# Fitting a minibinder to ribosomal protein bS6

The starting design is a 65-residue helical minibinder that lays its first and fourth helices against several strands and a neighbouring loop of its target, small ribosomal subunit protein bS6 from Candidatus Gottesmanbacteria.

Target sequence: MDNLYEMMLIERPGVSESEEKKLLVRLEKLLEGNGKIVKTENLGKKALSYRIKKETEGKYWLLNLEIKPASVSEFSAKIKMEEDILRFLILRKKIKAASVKVEKKNTKEKENKKVSTKGRSQRSK

Starting binder: QSIEEVIAKNLPILMRWYQENIPDVKDNIKFIYEVKRRVDKVKEDSPIVRFLRRLIKALLEIINQ

Structure prediction before any mutation:
């Protein structure tokens, strides 16, 4: 069962857009089979109150994640290996609440489909 | 003092303290409560403010155990 998490990620300020995209793709790949990134928000560069890995600024990202709880530790351990990440923290959100509403609409559409497809109505071709 | 300044000054150090599981959390309890007081006055409901509130709550749980 996947839980909802938020991750604050502070990236080195000098990472190019192309390297940044590669970093985000690597994070998505680390989660394959065990979760996914639901949303990413770039919050911009901000001054740091103290130097982290020789940097005085960081680029802040907020990510919303769905991850199996048992996999969070492994994900965190792999993120720690990323040199371009100055600091990150993953915090658990509330339980996943959104899935029930979608199923009701799908049931309605199934009721209509059996009516006409059986017939030889298209024999004329 | 704007909420963005509060975030820039405090979020990285609070994240560090939580992550490193910390002698520094207990040594800094007064500071953590002062940040909480400032954040509690913020009416903005942005994602970064919600994350900061969540982090402060988690730190205070460590202190009170």
């Amino acid at each position: 069962m996947d839980n909802l998490y938020e991750m604050m990620l502070i990236e080195r300020p000098g990472v190019s857009e192309s390297e940044e995209k590669k970093l985000l793709v690597r994070l998505e790949k680390l989660l394959e089979g065990n979760g996914k990134i639901v949303k990413t928000e770039n919050l911009g560069k901000k001054a740091l109150s103290y130097r982290i890995k020789k940097e005085t600024e960081g680029k802040y990202w907020l990510l919303n994640l769905e991850i199996k709880p048992a996999s969070v530790s492994e994900f965190s351990a792999k993120i720690k290996m990323e040199e371009d990440i100055l600091r990150f923290l993953i915090l658990r959100k509330k339980i996943k609440a959104a899935s029930v509403k979608v199923e009701k609409k799908n049931t309605k559409e199934k009721e209509n489909k059996k009516v006409s497809t059986k017939g030889r109505s298209q024999r004329s071709k | 003092q704007s909420i963005e300044e509060v975030i820039a000054k405090n979020l990285p150090i609070l994240m560090r303290w939580y992550q490193e599981n910390i002698p520094d959390v207990k040594d800094n309890i007064k500071f953590i409560y002062e940040v909480k007081r400032r954040v509690d006055k913020v009416k903005e409901d942005s994602p970064i403010v919600r994350f900061l509130r969540r982090l402060i709550k988690a730190l205070l749980e460590i202190i009170n155990q």

Helix 1 runs from the target loop around Ser49 and Tyr50, across Met8 and Ile10, to the strand carrying Arg87 and Leu89. Helix 4 lies over target Glu6, Leu43, Leu62 and Leu91. Every structure and every effect on binding described here is computed, not measured. Each mutant is made from the current lead and compared with it, and edits always name binder residues.

## Where the helices meet the strands

How would binding shift if the binder took on Phe51→Leu/Arg54→Phe? Phe51 rests on target Glu6, Met8, Leu62, Leu89 and Leu91, while Arg54 forms a salt bridge with Glu6 and touches Leu91.

Result: It would probably weaken greatly, and no reliable pose emerges. Losing the ring, the charge pair or both could be responsible.

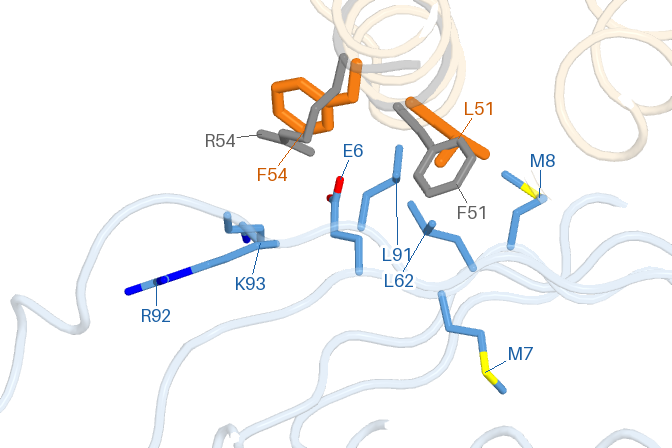
Phe51→Leu/Arg54→Phe overlaid on the earlier pose near target Glu6, Met8 and Leu91, with old side chains gray, new ones orange and target residues blue. Throughout, dashed lines are the polar contacts of just the one model drawn; only those that persist from model to model count as bonds in the text.

Is binding better after Gln19→Phe/Phe51→Leu, or not? Binder Gln19 hydrogen-bonds to the backbone of target Phe88, and Phe51 covers the patch around Met8.

Result: Not better; it is predicted to be far worse, again with no dependable placement. Phenylalanine cannot make Gln19's hydrogen bond, though the shared Phe51→Leu is also a suspect.

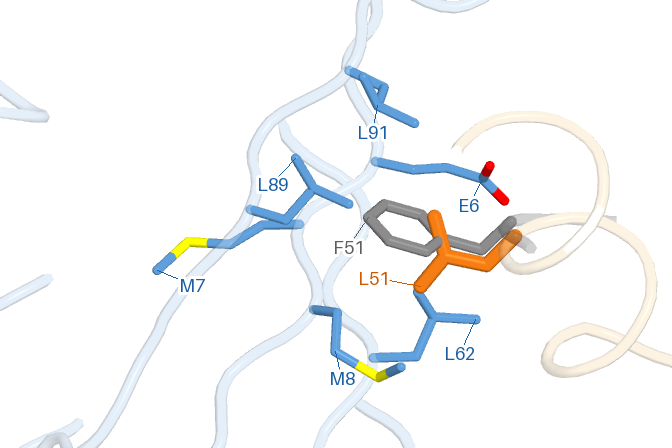
Phe51→Leu beside target Met8, Leu62, Leu89 and Leu91.

Is this a worse binder after Pro12→Ala/Gln19→Asn? Pro12 touches target Ile10 and makes a backbone hydrogen bond with Tyr50, while Gln19 bonds to Phe88.

Result: No, it is predicted to bind better, and it becomes the current lead. The pose shifts with both hydrogen bonds intact. Binder Ala12 and Arg16 now lean on target Tyr50, and Ile13 reaches Ser49. A more regular helix or a shorter amide may seat helix 1 better, but the edits cannot be separated.

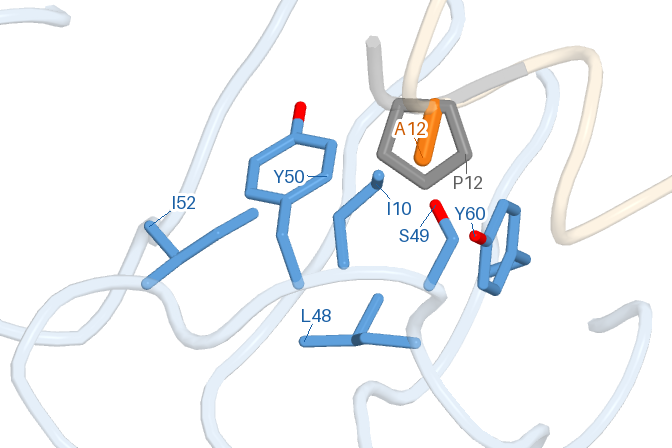
Pro12→Ala near target Ile10, Ser49 and Tyr50.

Does Glu5→Val/Tyr18→Met/Ile48→Leu/Leu55→Val raise, lower or preserve binding? Glu5 has no steady partner, Tyr18 and Leu55 both cover target Leu89 and Leu91, and Ile48 meets Leu43 and Lys46.

Result: It lowers predicted binding. In a shifted pose, binder Leu48 adds target Met8, but Met18 and Val55 both lose Leu91. Thinner cover over that leucine may be the cost.

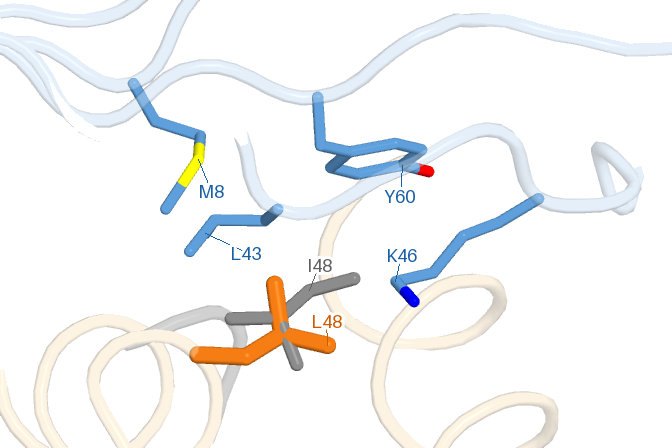
Ile48→Leu among target Met8, Leu43, Lys46 and Tyr60.

True or false: would Leu11→Glu/Ile13→Glu/Arg16→Lys/Phe51→Tyr boost affinity? Leu11 touches target Met8 and Tyr60, Ile13 touches Ser49 and Tyr50, and Arg16 lies along Tyr50 and Arg87. Phe51 now also reaches target Met7.

Result: False; predicted affinity falls steeply, and the pose is uncertain. Burying a carboxylate or hydroxyl without a partner is costly, which may apply at binder positions 11 and 51.

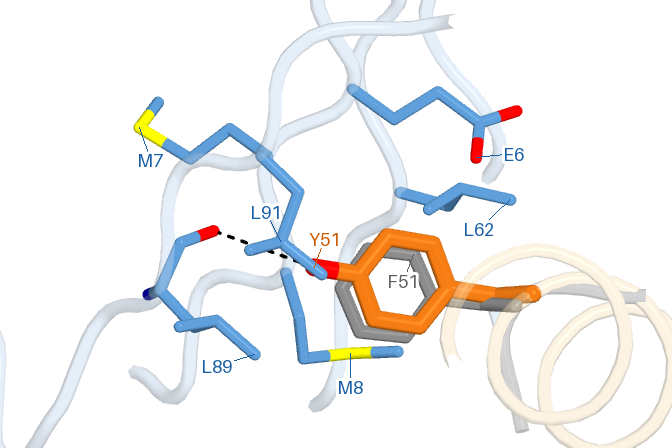
Phe51→Tyr beside target Met7, Met8, Leu62 and Leu91.

## Helix 1 and its neighbours

Would I regret ordering Ala8→Gln/Arg16→Met, binding-wise? Ala8 sits against target Lys46 and Tyr60, with a backbone hydrogen bond to the latter. Arg16 touches target Tyr50 and Arg87.

Result: Not really; predicted binding is about the same, so the lead stays. Binder Gln8 loses target Tyr60 and Met16 loses Tyr50, while binder Glu20 gains a salt bridge with target Arg87. Gains and losses may cancel.

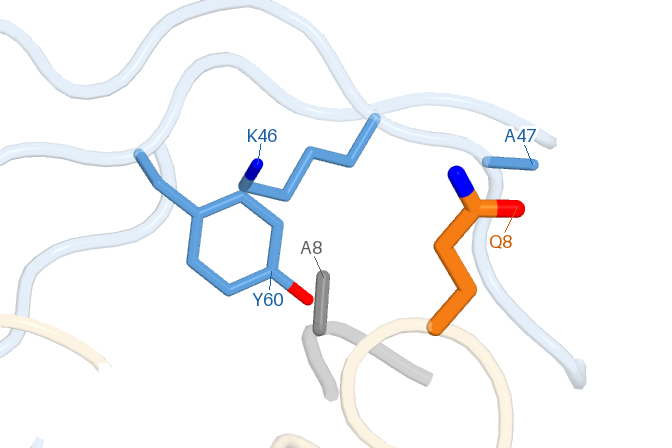
Ala8→Gln next to target Lys46, Ala47 and Tyr60.

How would binding shift with Glu5→Arg/Tyr18→Phe/Asn19→Pro/Pro47→Leu? Glu5 is free of the target, Tyr18 covers its Leu89 and Leu91, Asn19 bonds to the Phe88 backbone, and Pro47 touches Glu41 and Leu43.

Result: It would likely weaken sharply. The pose moves, with binder Phe18 keeping both leucines and Leu47 adding target Leu62, but Pro19 loses hold of the target. Proline is the likeliest culprit, since it disrupts helices and cannot donate a hydrogen bond.

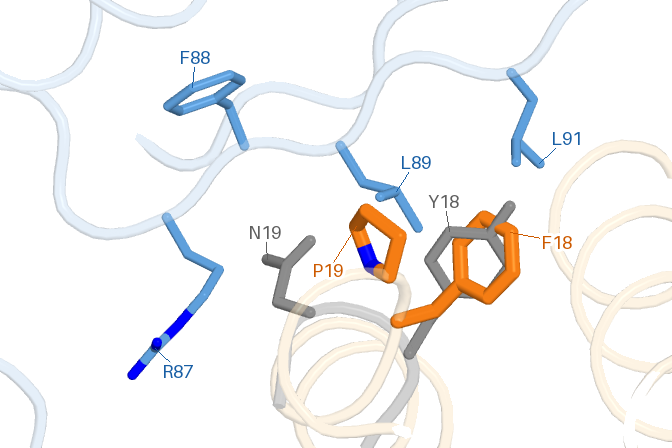
Tyr18→Phe/Asn19→Pro along target Arg87, Phe88, Leu89 and Leu91.

Is binding better after Met15→Ala/Arg54→Leu, or not? Met15 nestles among target Met8, Ile10, Arg87, Phe88 and Leu89. Arg54 pairs with target Glu6 and brushes Leu91 and Lys93.

Result: Not better; the prediction is much worse. Binder Ala15 reaches only target Leu89, and Leu54 only Leu91. An unfilled hollow and a lost salt bridge probably share the blame, in unknown proportions.

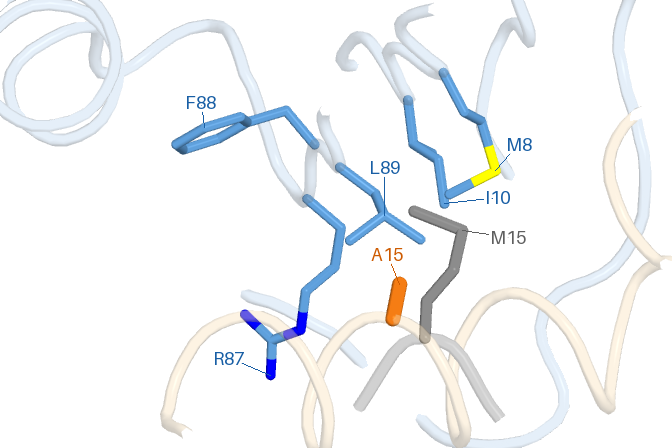
Met15→Ala facing target Met8, Ile10, Arg87, Phe88 and Leu89.

Is this a worse binder after Ile13→Val/Glu44→Thr? Ile13 touches target Ser49 and Tyr50, while Glu44 sits in a binder loop with no steady target contact.

Result: Yes, it is predicted to bind worse. Binder Val13 no longer reaches target Ser49, and Ala12 stops resting on Tyr50. Valine may be too short to support the target's loop.

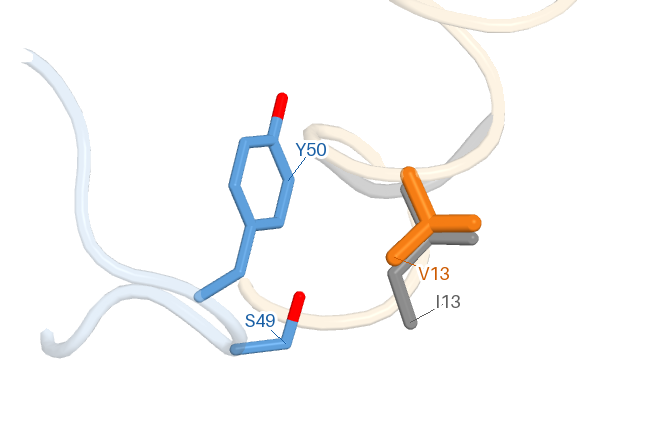
Ile13→Val against target Ser49 and Tyr50.

## The hydrophobic patch and the strand edge

Does Phe51→Leu/Gln65→Glu raise, lower or preserve binding? Phe51 spans the target patch from Met8 to Leu91, and Gln65, at the binder's tail, has no lasting partner.

Result: It lowers predicted binding by a wide margin. Binder Leu51 retains only target Met8. Since residue 65 stays clear of the target, this strongly suggests that leucine is too small to replace the ring.

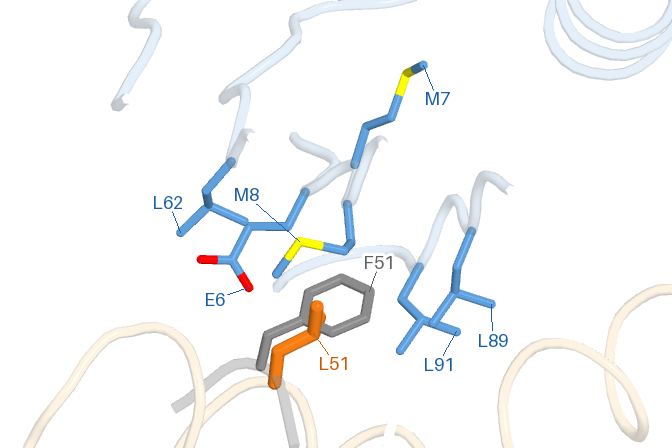
Phe51→Leu over target Glu6, Met8, Leu62, Leu89 and Leu91.

True or false: would Leu11→Asp/Phe51→Tyr boost affinity? Both original side chains touch target Met8, with Leu11 also meeting Tyr60 and Phe51 the nearby leucines.

Result: False; expected affinity drops heavily, and no convincing complex forms. An acid at binder position 11 again accompanies tyrosine at 51, so either or both may clash with this nonpolar surface.

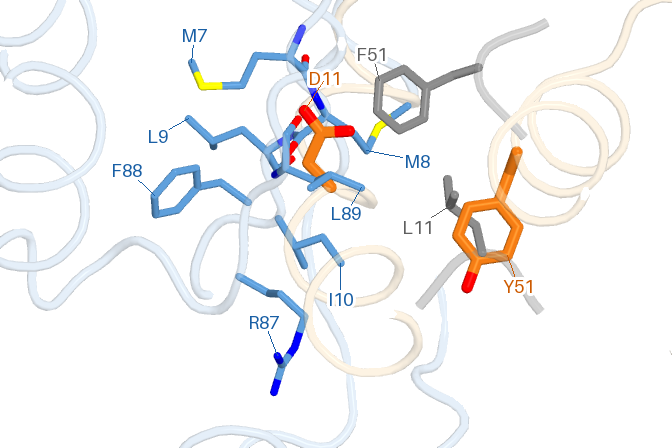
Leu11→Asp/Phe51→Tyr overlaid on the earlier pose near target Met8, Ile10 and Leu89.

Would I regret ordering Asn19→Gln/Lys57→Glu? Asn19 bonds to the backbone of target Phe88, and Lys57 sits near the similarly charged target Lys94.

Result: Probably; modelled binding gets worse. Binder Gln19 keeps its bond and adds target Arg87 and Leu89, while Glu57 only grazes Lys94. However, binder Ala12 loses its hold on target Tyr50. The longer amide may nudge helix 1 off the loop, though the contacts do not settle this.

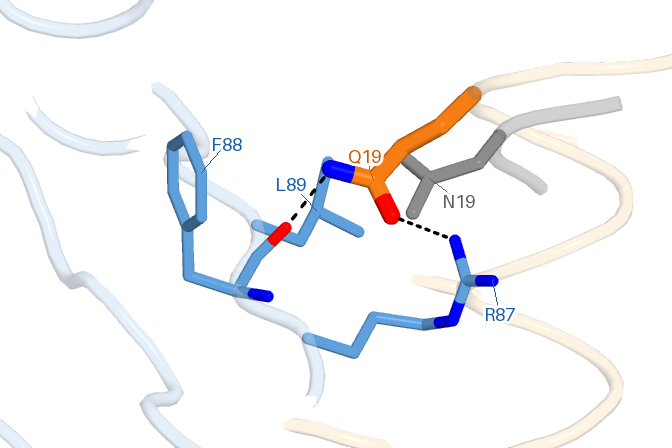
Asn19→Gln beside target Arg87, Phe88 and Leu89.

How would binding shift with Asn19→Tyr/Phe51→Leu? Asn19 holds the target's Phe88 backbone, and Phe51 fills the patch beside Leu62.

Result: It would probably weaken drastically, with no trustworthy pose. Every mutant with binder Leu51 has fared similarly, so little can be inferred about tyrosine at 19.

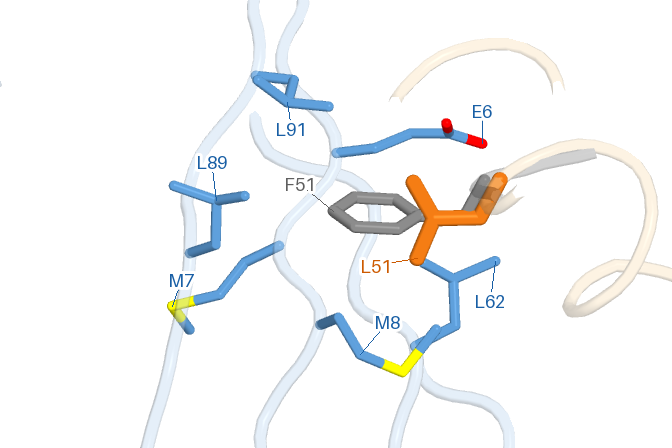
Phe51→Leu overlaid on the earlier pose near target Met8, Leu62 and Leu91.

## The rim and the core

Is binding better after Arg16→Gly/Ala58→Glu, or not? Arg16 lies against target Tyr50 and Arg87, whereas Ala58 has no regular contact.

Result: Better, yes, by prediction, and this becomes the current lead. Binder Gly16 only skims target Arg87, and Glu58 only skims Leu91. The pose shifts: Ala12's backbone hydrogen bond moves from target Tyr50 to Arg87, and binder Arg54 bonds to the backbone of target Arg92. Removing bulk may let helix 1 settle closer. Charge relief alone seems insufficient, since the Met16 mutant gained nothing, and Glu58 may also contribute.

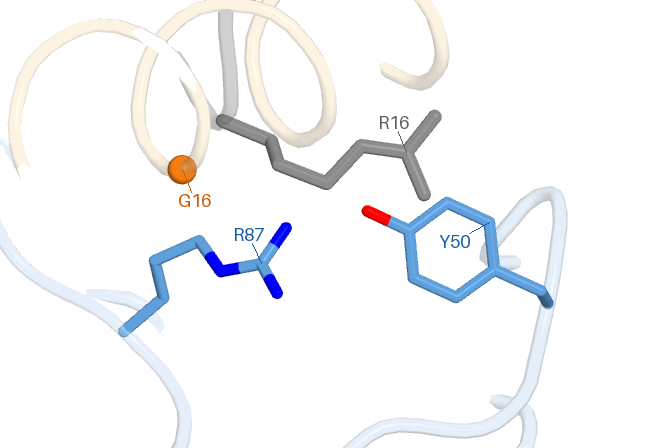
Arg16→Gly near target Tyr50 and Arg87.

Is this a worse binder after Ala12→Pro/Asn19→Gln/Asp27→Gly/Glu58→Lys? Ala12 and Asn19 hydrogen-bond to target Arg87 and Phe88 respectively, Asp27 is off the interface, and Glu58 grazes Leu91.

Result: Yes, it is expected to bind worse. Binder Pro12 keeps its bond and touches target Ile10, but Gln19 retains only contact with Leu89, and Lys58 disengages. Restoring the starting residues at 12 and 19 plausibly undoes the earlier gain, although the other edits could matter.

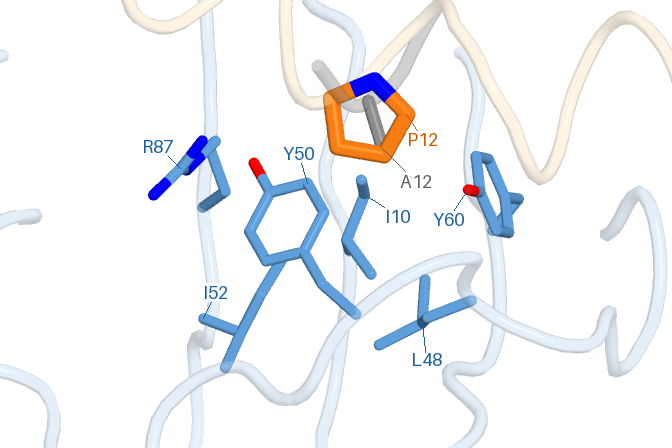
Ala12→Pro near target Ile10, Tyr50 and Arg87.

Does Ile48→Met/Phe51→Trp raise, lower or preserve binding? Ile48 touches target Leu43, Lys46 and Tyr60, and Phe51 occupies its usual patch.

Result: It greatly lowers predicted binding. Binder Trp51 keeps most of the ring's contacts and bonds to the backbone of target Glu6, while Met48 loses Lys46. The pose shifts, and a salt bridge from binder Arg50 to target Glu6 disappears. The larger ring may wedge helix 4 out of place.

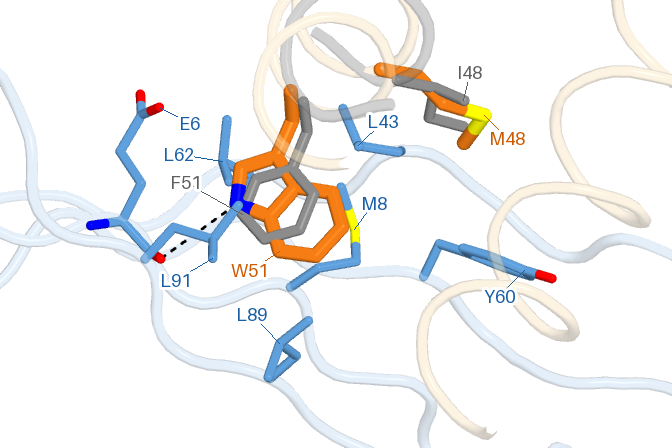
Ile48→Met/Phe51→Trp among target Glu6, Met8, Leu43, Tyr60 and Leu62.

True or false: would Ile3→Glu/Asp24→Ala/Glu44→Thr/Ile48→Met boost affinity? Of these, only Ile48 steadily touches the target, at Leu43, Lys46 and Tyr60.

Result: True, predicted affinity goes up, making this the current lead. Binder Met48 keeps target Leu43 and Tyr60, and in the shifted pose binder Glu4 forms a salt bridge with target Lys46. That pairing may explain the gain, but no single edit earns the credit. Because Met48 and Thr44 are tolerated here, Trp51 and Val13 look more responsible for the earlier losses.

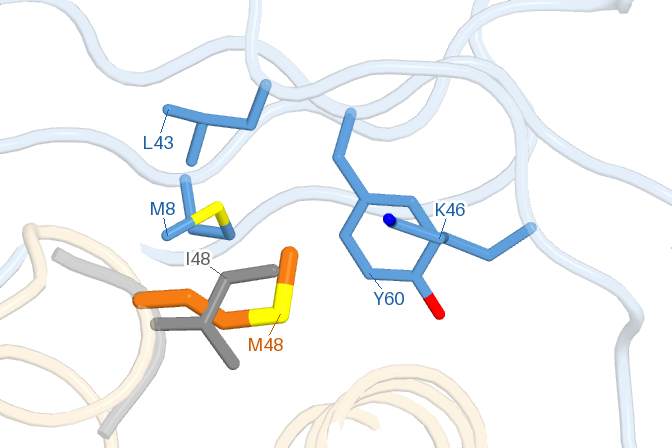
Ile48→Met beside target Met8, Leu43, Lys46 and Tyr60.

Would I regret ordering Lys9→Glu/Leu11→Tyr? Lys9 rests on target Ala47 and Leu48, and Leu11 on Met8.

Result: Probably; predicted binding gets far worse, with no credible pose. Tyrosine may be too bulky or polar beside target Met8, but the charge reversal at binder position 9 cannot be excluded.

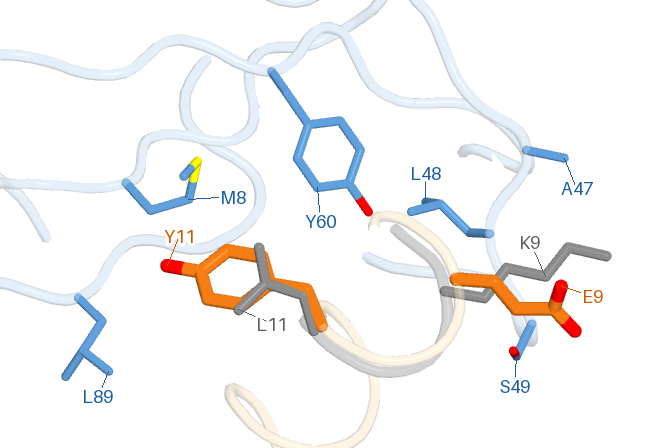
Lys9→Glu/Leu11→Tyr overlaid on the earlier pose near target Met8, Ala47 and Leu48.

## What bS6 wants from a binder

The best design carries Ile3→Glu/Pro12→Ala/Arg16→Gly/Gln19→Asn/Asp24→Ala/Glu44→Thr/Ile48→Met/Ala58→Glu. It is predicted to bind far better than the start, with a confidently modelled interface.

Best binder: QSEEEVIAKNLAILMGWYNENIPAVKDNIKFIYEVKRRVDKVKTDSPMVRFLRRLIKELLEIINQ

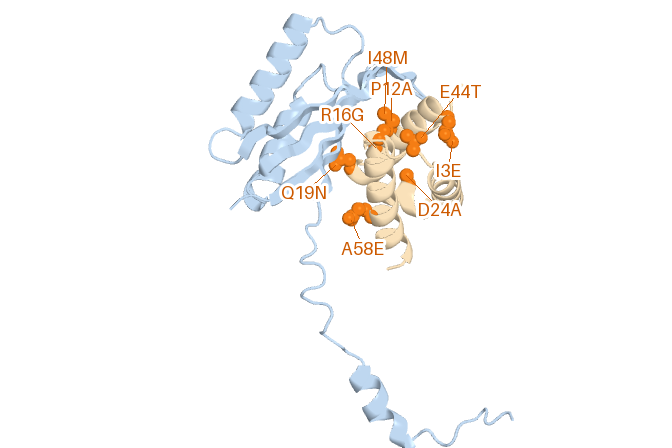
The whole complex, with the target pale blue, the binder pale orange and side chains that differ from the start as orange spheres.

The predictions favor a closely fitted nonpolar core over target Met8, Leu62, Leu89 and Leu91. Binder Phe51 is its best-supported anchor, joined by Leu11 and Met15, with Tyr18 and Leu55 on target Leu89. Binder position 48 accepts isoleucine or methionine against target Leu43 and Tyr60, and position 13 seems to need isoleucine's reach toward Ser49.

Around that core, they favor small residues at binder positions 12 and 16, a short amide at 19 for the target's Phe88 backbone, and complementary charges: binder Arg54 with target Glu6, and binder Glu4 with target Lys46.

They disfavor leucine, tyrosine or tryptophan at binder position 51, acids or tyrosine at 11, proline at 19, alanine at 15 and nonpolar replacements for Arg54. Because all these edits came in combinations, the advice is firmest where a pattern recurs, above all for keeping Phe51.